Student: A loop tryptophan marks the site on this target, a nucleotide-binding protein from Bordetella. The design is a 68-residue minibinder.

Target sequence: MSARDPNCPLCQTDGGELIWQGAHLRVIDAQDPDYPGFTRIIWTAHLPEMTSLSTRGRDLLMRAVYAVEQAQHDILQPDKINLAALGNMVPHLHWHIIPRWREDRHFPGAVWAAPRFATGQEPADFLARRAALASRRQRYHDRLIENMNALLWH

Starting binder: NTIMTDAEYNRLWNAMLAGQLPTADPLRAAIEALRSSIRAGGGTERVRKLLAILEYFLARQEARERRR

In silico complex, binder last:
């Protein structure tokens, strides 16, 4: 793959709401209403796999993943965090960092499995948690930026 | 007529990245709505870029369905 592909959506757009931008990767909010704080890290160059990166690039990207996970843990307090690098539809290297709650739409299944309840049939505990998380969105973004800036310093 | 809302776009985008879209029908509908908007004079740079992204996803979704 070339360093940039004009037909790749992740080369052409941020891939979501931009939270933080560095020289080698960016961090975006996926804006998924079911998963407040669902975050992606997108490698800048159009490369398909972790092993396409130098060992230093692999280390940098994984440290960014851990920095996002830590911000989710500290601010959003999920029951679990899921980490995935898939790329079957868009091969441009990116990671999903997904906060999970026991009352979320798919728990304990993956966010891509069959949902436990349909749109419009959300239980009260799900709705209450989603509403509570809305007030933490900016605090989460601020902490994430703080973590990413600290990472680049080191 | 009108540009796809940010929420509609994000749901479609997230479904495509996750491989959750069972058929290409929602993509075809969204593409036709954008093409219609462009024919009616609503062809901003943002609308044209969104159309190109949805066409990229459509091609991949159709290839996936043929492999069934």
């Amino acid at each position: 793959m070339s360093a940039r592909d004009p037909n790749c959506p992740l080369c052409q757009t941020d891939g979501g709401e931009l939270i933080w931008q560095g020289a080698h990767l960016r961090v975006i909010d996926a804006q998924d209403p079911d998963y407040p704080g669902f975050t992606r890290i997108i490698w800048t160059a159009h490369l398909p796999e972790m092993t396409s990166l130098s060992t230093r690039g692999r280390d940098l990207l994984m440290r960014a993943v851990y920095a996002v996970e830590q911000a989710q843990h500290d601010i959003l307090q999920p029951d679990k965090i899921n980490l995935a690098a898939l790329g079957n539809m868009v091969p441009h290297l990116h990671w999903h960092i997904i906060p999970r709650w026991r009352e979320d739409r798919h728990f304990p299944g993956a966010v891509w499995a069959a949902p436990r309840f349909a749109t419009g049939q959300e239980p009260a505990d799900f709705l209450a948690r989603r509403a509570a998380l809305a007030s933490r969105r900016q605090r989460y973004h601020d902490r994430l930026i703080e973590n990413m800036n600290a990472l680049l310093w080191h | 007529n009108t540009i796809m809302t940010d929420a509609e776009y994000n749901r479609l985008w997230n479904a495509m990245l996750a491989g959750q879209l069972p058929t290409a029908d929602p993509l075809r509908a969204a593409i036709e709505a954008l093409r219609s908007s462009i024919r009616a004079g609503g062809g901003t740079e943002r609308v044209r870029k969104l159309l190109a992204i949805l066409e990229y996803f459509l091609a991949r979704q159709e290839a996936r369905e043929r492999r069934r």

How do they meet?

Tutor: Every structure and binding effect here is a model's prediction, with no experiment behind it. On the binder's first helix, Trp13 lies against target Pro9, Leu10 and Gly15, Asn14 hydrogen-bonds to target Arg40, and Leu17 meets target Arg40 and Val90. Binder Ala18 and Gln20 touch that tryptophan, Trp112. The binder's third helix adds contacts around target Pro9 and Met89.

Student: Tell me whether changing binder methionine 16 to tryptophan and glycine 19 to methionine makes binding better or worse.

Tutor: Worse, by prediction. Both original residues only graze target Met89. The variant has no reliable placement on the target, so contacts cannot explain the loss.

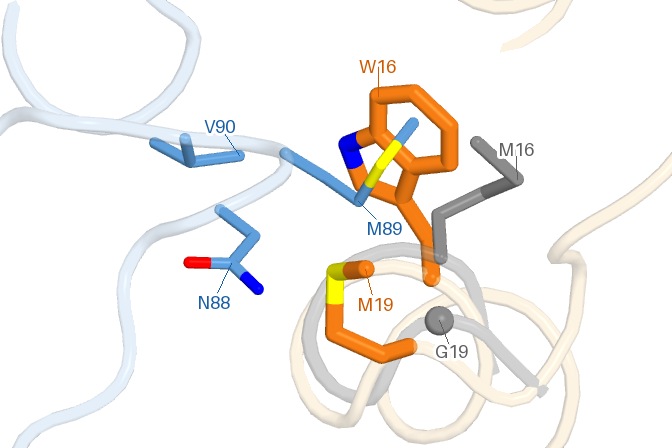
Methionine 16 to tryptophan and glycine 19 to methionine, with old side chains gray, new ones orange, and target Asn88, Met89 and Val90 blue. These views use one predicted model apiece and draw its polar contacts as dashes; the text goes by what most predictions agree on, which may be fewer bonds.

Student: Weaker or stronger: methionine 16 to asparagine with tyrosine 56 to threonine?

Tutor: Much weaker, the model says. Binder Tyr56, on the third helix, covers target Asn7 and Pro9, which a short threonine may not reach. That is inference, since no dependable complex emerges.

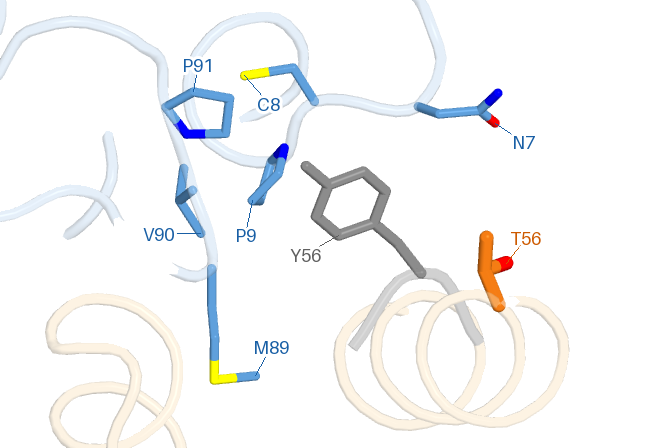
Tyrosine 56 to threonine, near target Asn7, Pro9 and Met89.

Student: I'm thinking about leucine 17 to glutamine, isoleucine 53 to tyrosine and phenylalanine 57 to leucine. Worth it?

Tutor: Probably not; binding is predicted to fall sharply. Binder Leu17 and Phe57 rest on target Val90, and binder Ile53 on target Pro9. The edits may disrupt this hydrophobic cover, but the new arrangement is too uncertain to read.

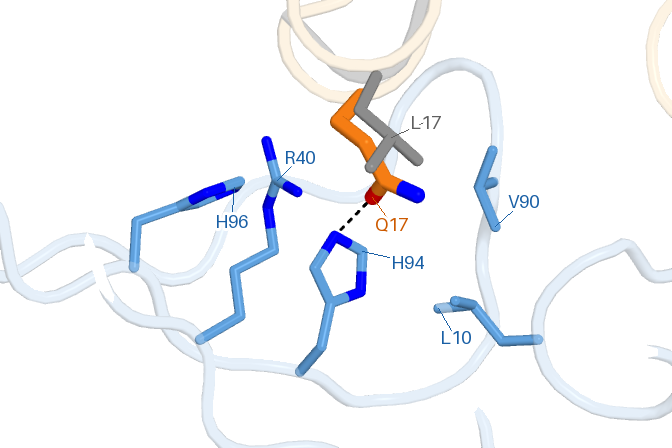
Leucine 17 to glutamine, among target Leu10, Arg40, Val90 and His94.

Student: Is binding better or worse with tryptophan 13 to phenylalanine and proline 22 to aspartate?

Tutor: Far better in the prediction, making this the current lead. Binder Phe13 keeps the tryptophan's partners, while loop position 22 makes no lasting target contact either way. Binder Met16, Leu17 and Leu21 gain contacts with target Pro9, Leu10 and Met89 respectively, as binder Tyr56 leaves Pro9 and binder Arg60 leaves Met89. Perhaps the smaller ring lets the first helix settle closer, but either edit could be responsible.

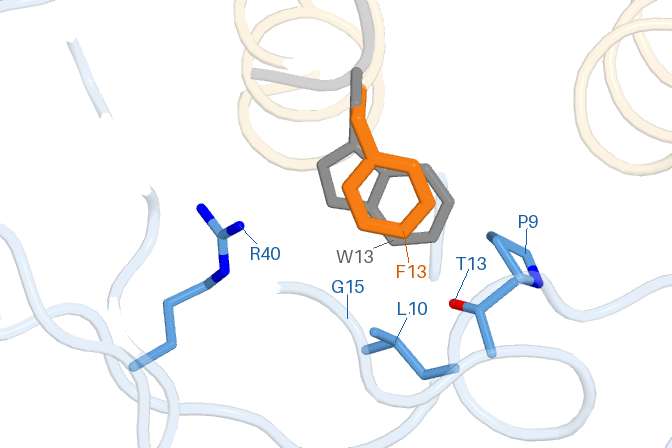
Tryptophan 13 to phenylalanine, beside target Pro9, Leu10 and Gly15.

Student: Weaker or stronger: asparagine 10 to arginine, glycine 19 to proline and isoleucine 53 to glutamate?

Tutor: Much weaker, as computed. Binder Arg10 adds hydrogen bonds to target Gly15 and Gln31, and binder Pro19 reaches target Leu86, Asn88 and Trp112. But binder Gln20 loses Trp112, and binder Glu53 sets a charge against the target's nonpolar Pro9. Those costs may outweigh the additions.

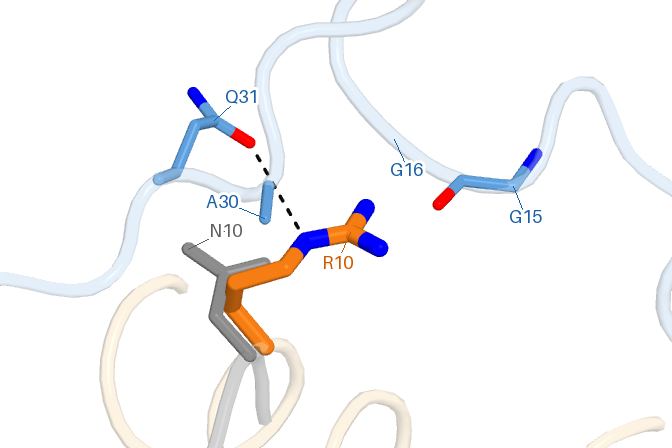
Asparagine 10 to arginine, near target Gly15, Gly16, Ala30 and Gln31.

Student: Would leucine 17 to methionine with alanine 18 to glycine be worthwhile?

Tutor: Probably, yes. A gain in binding is predicted, and both edits join the current lead. Binder Met17 retains target Leu10, Arg40 and Val90 and also reaches His94, suggesting that a flexible, unbranched chain suits this pocket. Binder Gly18 largely withdraws from target Trp112, binder Phe13 leaves target Leu10, and binder Asn14 gains a hydrogen bond to target Asp32. The credit belongs to the pair.

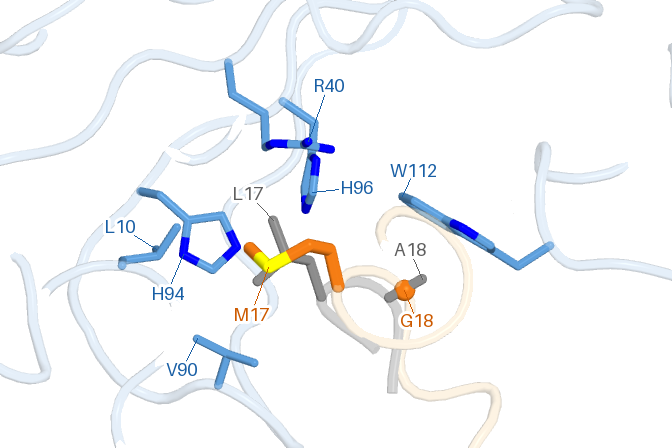
Leucine 17 to methionine and alanine 18 to glycine, with target Arg40, Val90, His94 and Trp112.

Student: Tell me whether methionine 16 to histidine, glutamine 20 to histidine and leucine 21 to valine leave binding better or worse.

Tutor: Far worse, by prediction. Binder His16 gives up methionine's contact with target Pro9, and binder His20 loses target Trp112, backbone hydrogen bond included. Binder Val21 still meets target Met89, so the histidines seem the likelier cause.

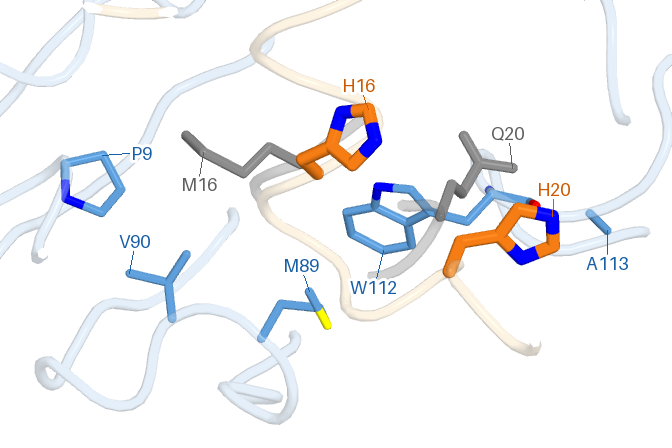
Methionine 16 to histidine and glutamine 20 to histidine, with target Pro9, Met89 and Trp112.

Student: Weaker or stronger: phenylalanine 13 to isoleucine with glutamine 20 to glutamate?

Tutor: Much weaker in the model. Binder Ile13 loses target Pro9 and only skims Gly15, a surface that a flat ring probably covers better. Binder Glu20 stays against target Trp112 but loses the backbone hydrogen bond, as might follow from removing the amide donor. The bond from binder Asn14 to target Asp32 also goes.

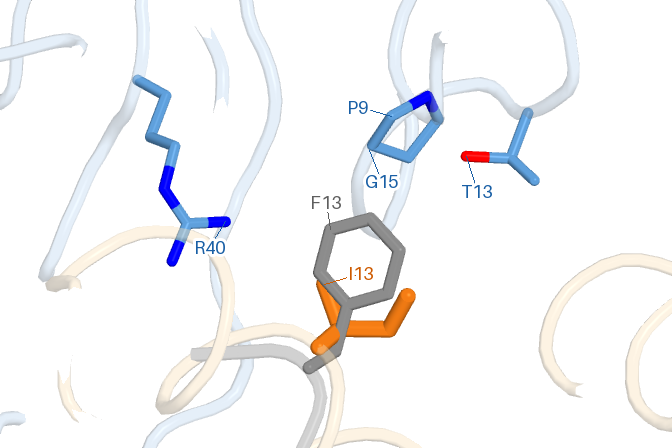
Phenylalanine 13 to isoleucine, beside target Pro9, Gly15 and Arg40.

Student: How about asparagine 14 to arginine and leucine 21 to glutamate? Worth it?

Tutor: Probably not; binding is expected to fall. Binder Arg14 forms salt bridges with target Asp32 and Asp34 but sacrifices asparagine's hydrogen bonds to target Ala30 and Arg40. Binder Glu21 and Met16 both lose target Met89. The new charge pairs apparently fail to repay these losses.

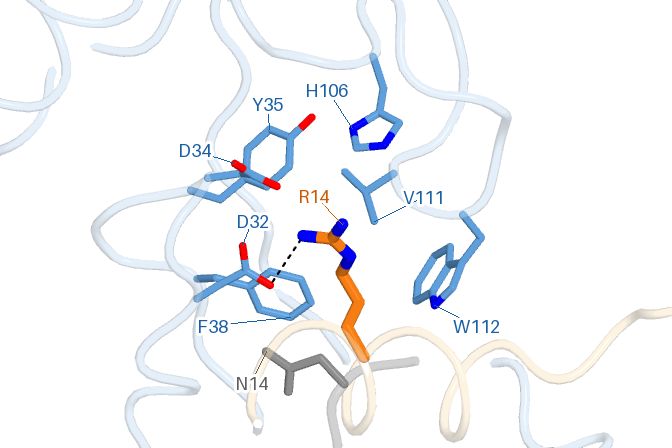
Asparagine 14 to arginine, near target Asp32, Asp34, Phe38 and Trp112.

Student: Better or worse than the current lead: arginine 11 to glutamine, methionine 16 to alanine and methionine 17 to tyrosine?

Tutor: Predicted binding is far worse. In the current lead, these positions touch target Pro33, Pro9 and the Val90 pocket respectively. Alanine may be too short and tyrosine too bulky, but there is no trustworthy bound structure to check.

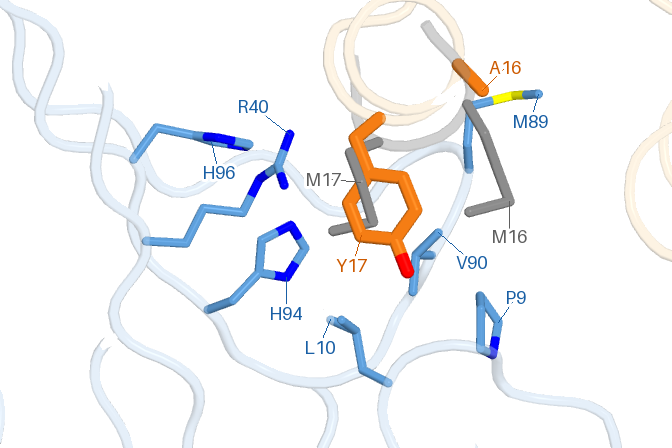
Methionine 17 to tyrosine and methionine 16 to alanine, with target Pro9, Arg40, Val90 and His94.

Student: Weaker or stronger: glutamine 20 to isoleucine with leucine 21 to isoleucine?

Tutor: Neither; modelled binding is about equal, and the current lead stays. Binder Ile20 still leans on target Trp112, and binder Ile21 on target Met89. Glutamine's hydrogen bond disappears, suggesting it is dispensable when nonpolar contact remains.

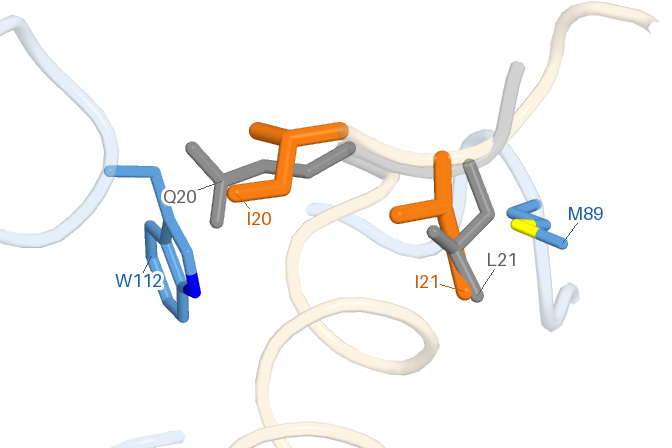
Glutamine 20 to isoleucine and leucine 21 to isoleucine, beside target Met89 and Trp112.

Student: Is it worth changing arginine 11 to isoleucine, glutamine 20 to valine and phenylalanine 57 to tryptophan?

Tutor: Probably not; a drop in binding is predicted. Each position keeps its target partner: Pro33, Trp112 and Met89 respectively. The hydrogen bond to Trp112 goes, but the previous variant tolerates that, so the contacts leave this result unexplained.

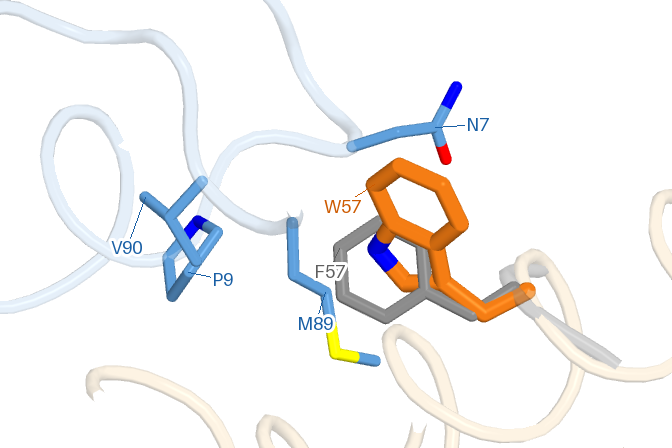
Phenylalanine 57 to tryptophan, near target Pro9, Met89 and Val90.

Student: Tell me whether asparagine 10 to glycine with phenylalanine 57 to methionine helps or hurts.

Tutor: Neither; computed binding looks about equal, so neither edit is kept. Binder Gly10 loses the hydrogen bond to target Gln31, and binder Met57 leaves target Met89. New contacts may compensate, including binder Asp6 with target Gln31 and binder Phe13 with target Leu10.

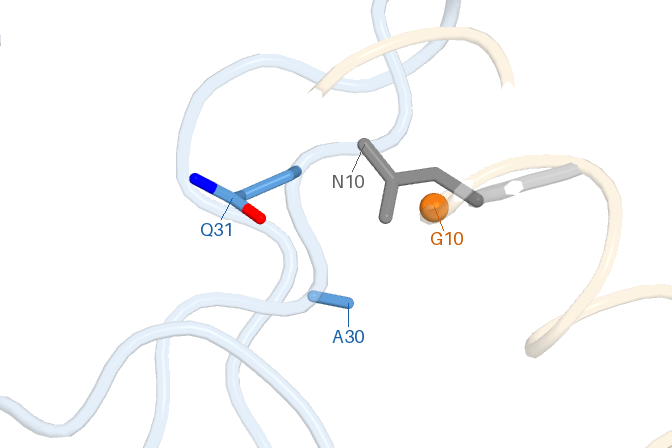
Asparagine 10 to glycine, beside target Ala30 and Gln31.

Student: Weaker or stronger: phenylalanine 13 to tryptophan, glycine 18 to phenylalanine and tyrosine 56 to phenylalanine?

Tutor: Neither, by prediction, so the current lead stands. Binder Trp13 adds a hydrogen bond to the backbone of target Gly15, and binder Phe56 keeps target Asn7. Binder Phe18 reaches a largely hydrophobic target patch including Phe38, Leu86, Ile98 and Trp112. The contacts don't show why this brings no gain.

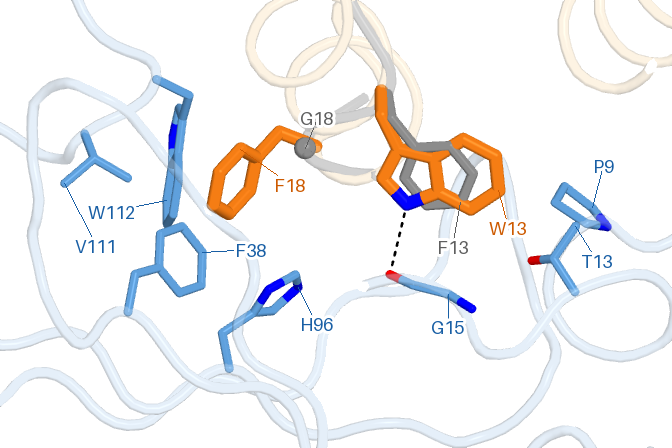
Phenylalanine 13 to tryptophan and glycine 18 to phenylalanine, with target Pro9, Gly15, Phe38 and Trp112.

Student: I'm thinking about asparagine 10 to tryptophan, proline 26 to lysine and alanine 52 to proline. Worth it?

Tutor: Probably, yes. Binding is predicted to improve, and this becomes the current lead. Binder Trp10 trades a hydrogen bond to target Gln31 for broader contact across Gly15, Gly16 and Gln31. Glycines leave the backbone accessible, which may suit a flat ring. Binder positions 26 and 52 have no stable target contact before or after, but could act indirectly: binder Ile53 gains target Asn7 and Gln12, while binder Lys49 loses its bond to Gln12.

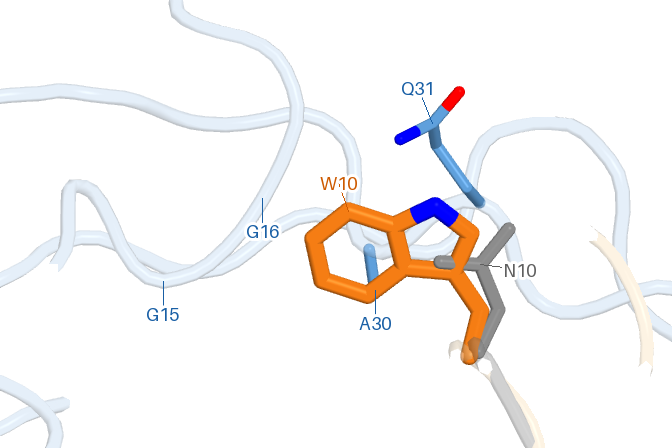
Asparagine 10 to tryptophan, near target Gly15, Gly16 and Gln31.

Student: Is binding better or worse with arginine 11 to isoleucine, methionine 17 to tryptophan and phenylalanine 57 to leucine?

Tutor: Far worse, the model predicts. Binder Trp17 keeps methionine's partners and hydrogen-bonds to target His94. However, binder Ile11 loses target Pro33, binder Leu57 loses target Met89 and Val90, and the binder's loop releases target Trp112 and Met89. The large ring may prop the surfaces apart.

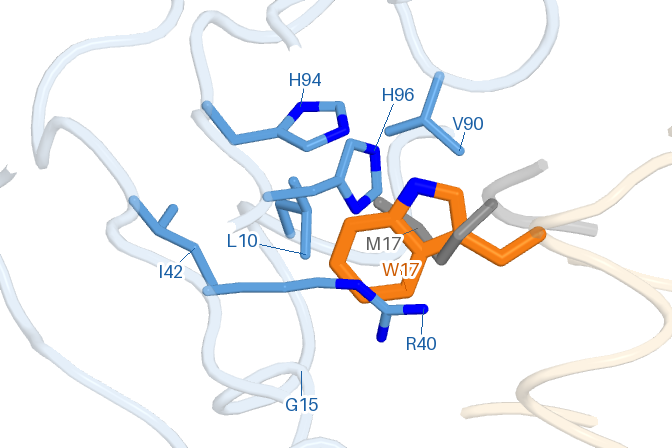
Methionine 17 to tryptophan, among target Leu10, Arg40, Val90 and His94.

Student: Weaker or stronger: methionine 17 to phenylalanine with leucine 21 to serine?

Tutor: Much weaker, as modelled. Binder Phe17 holds the pocket contacts and adds target His96, while the small, polar binder Ser21 loses target Met89. The rigid ring, the lost hydrophobic contact or both could be responsible.

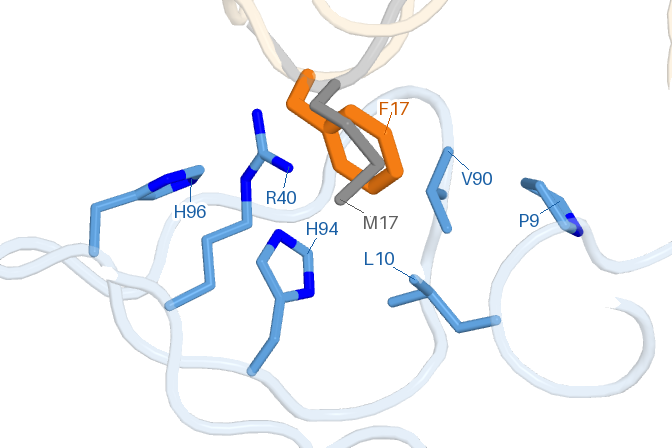
Methionine 17 to phenylalanine, among target Arg40, Val90, His94 and His96.

Student: Would methionine 17 to lysine with isoleucine 53 to leucine pay off?

Tutor: Probably not; binding is predicted to fall steeply. Binder Lys17 hydrogen-bonds to target His94 but loses Leu10 and brings a positive charge close to Arg40. Binder Leu53 keeps isoleucine's partners, so charge repulsion is the likelier explanation.

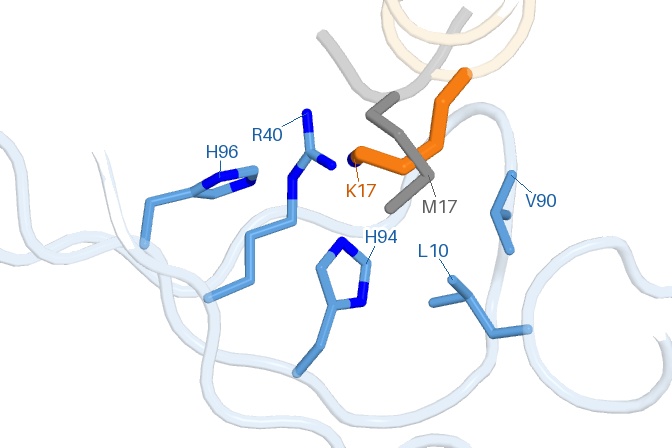
Methionine 17 to lysine, among target Leu10, Arg40, Val90 and His94.

Student: Which design comes out best overall?

Tutor: The current lead, with far better predicted binding than the start. It carries Trp10, Phe13, Met17, Gly18, Asp22, Lys26 and Pro52.

Final binder: NTIMTDAEYWRLFNAMMGGQLDTADKLRAAIEALRSSIRAGGGTERVRKLLPILEYFLARQEARERRR

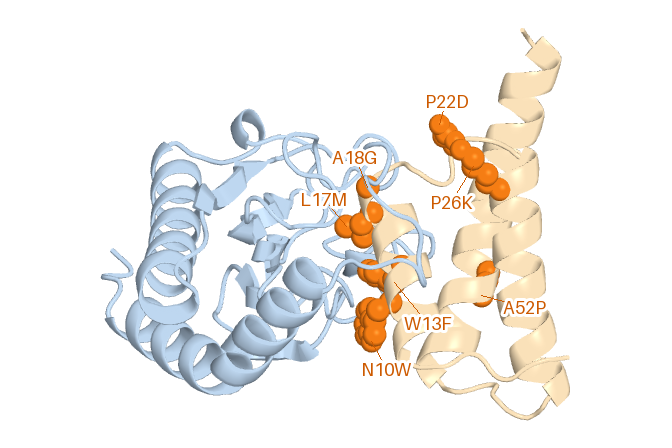
The final complex, with the target pale blue, the binder pale orange, and side chains that differ from the start as orange spheres.

Student: So what does this target want from a binder?

Tutor: The edits come in groups, so each preference is an inference. The predictions favor a first helix with a flexible, uncharged hydrophobic residue at 17, such as methionine, among target Leu10, Arg40, Val90 and His94. Around it they favor aromatic rings at binder positions 10 and 13, over the target's Gly15 region, and asparagine at 14 for hydrogen bonds to target Ala30 and Arg40.

They also favor keeping binder Met16 on target Pro9, a branched hydrophobic residue at binder position 21 on target Met89, and glutamine or isoleucine at 20 against target Trp112. Binder Ile53, Tyr56 and Phe57 complete the cover around target Asn7, Pro9 and Met89.

They disfavor variants with a ring, glutamine or lysine at binder position 17, a replacement for Met16, or a polar residue at 21. New hydrogen bonds and salt bridges are no guarantee of better predicted binding, especially when existing nonpolar contacts are lost along the way.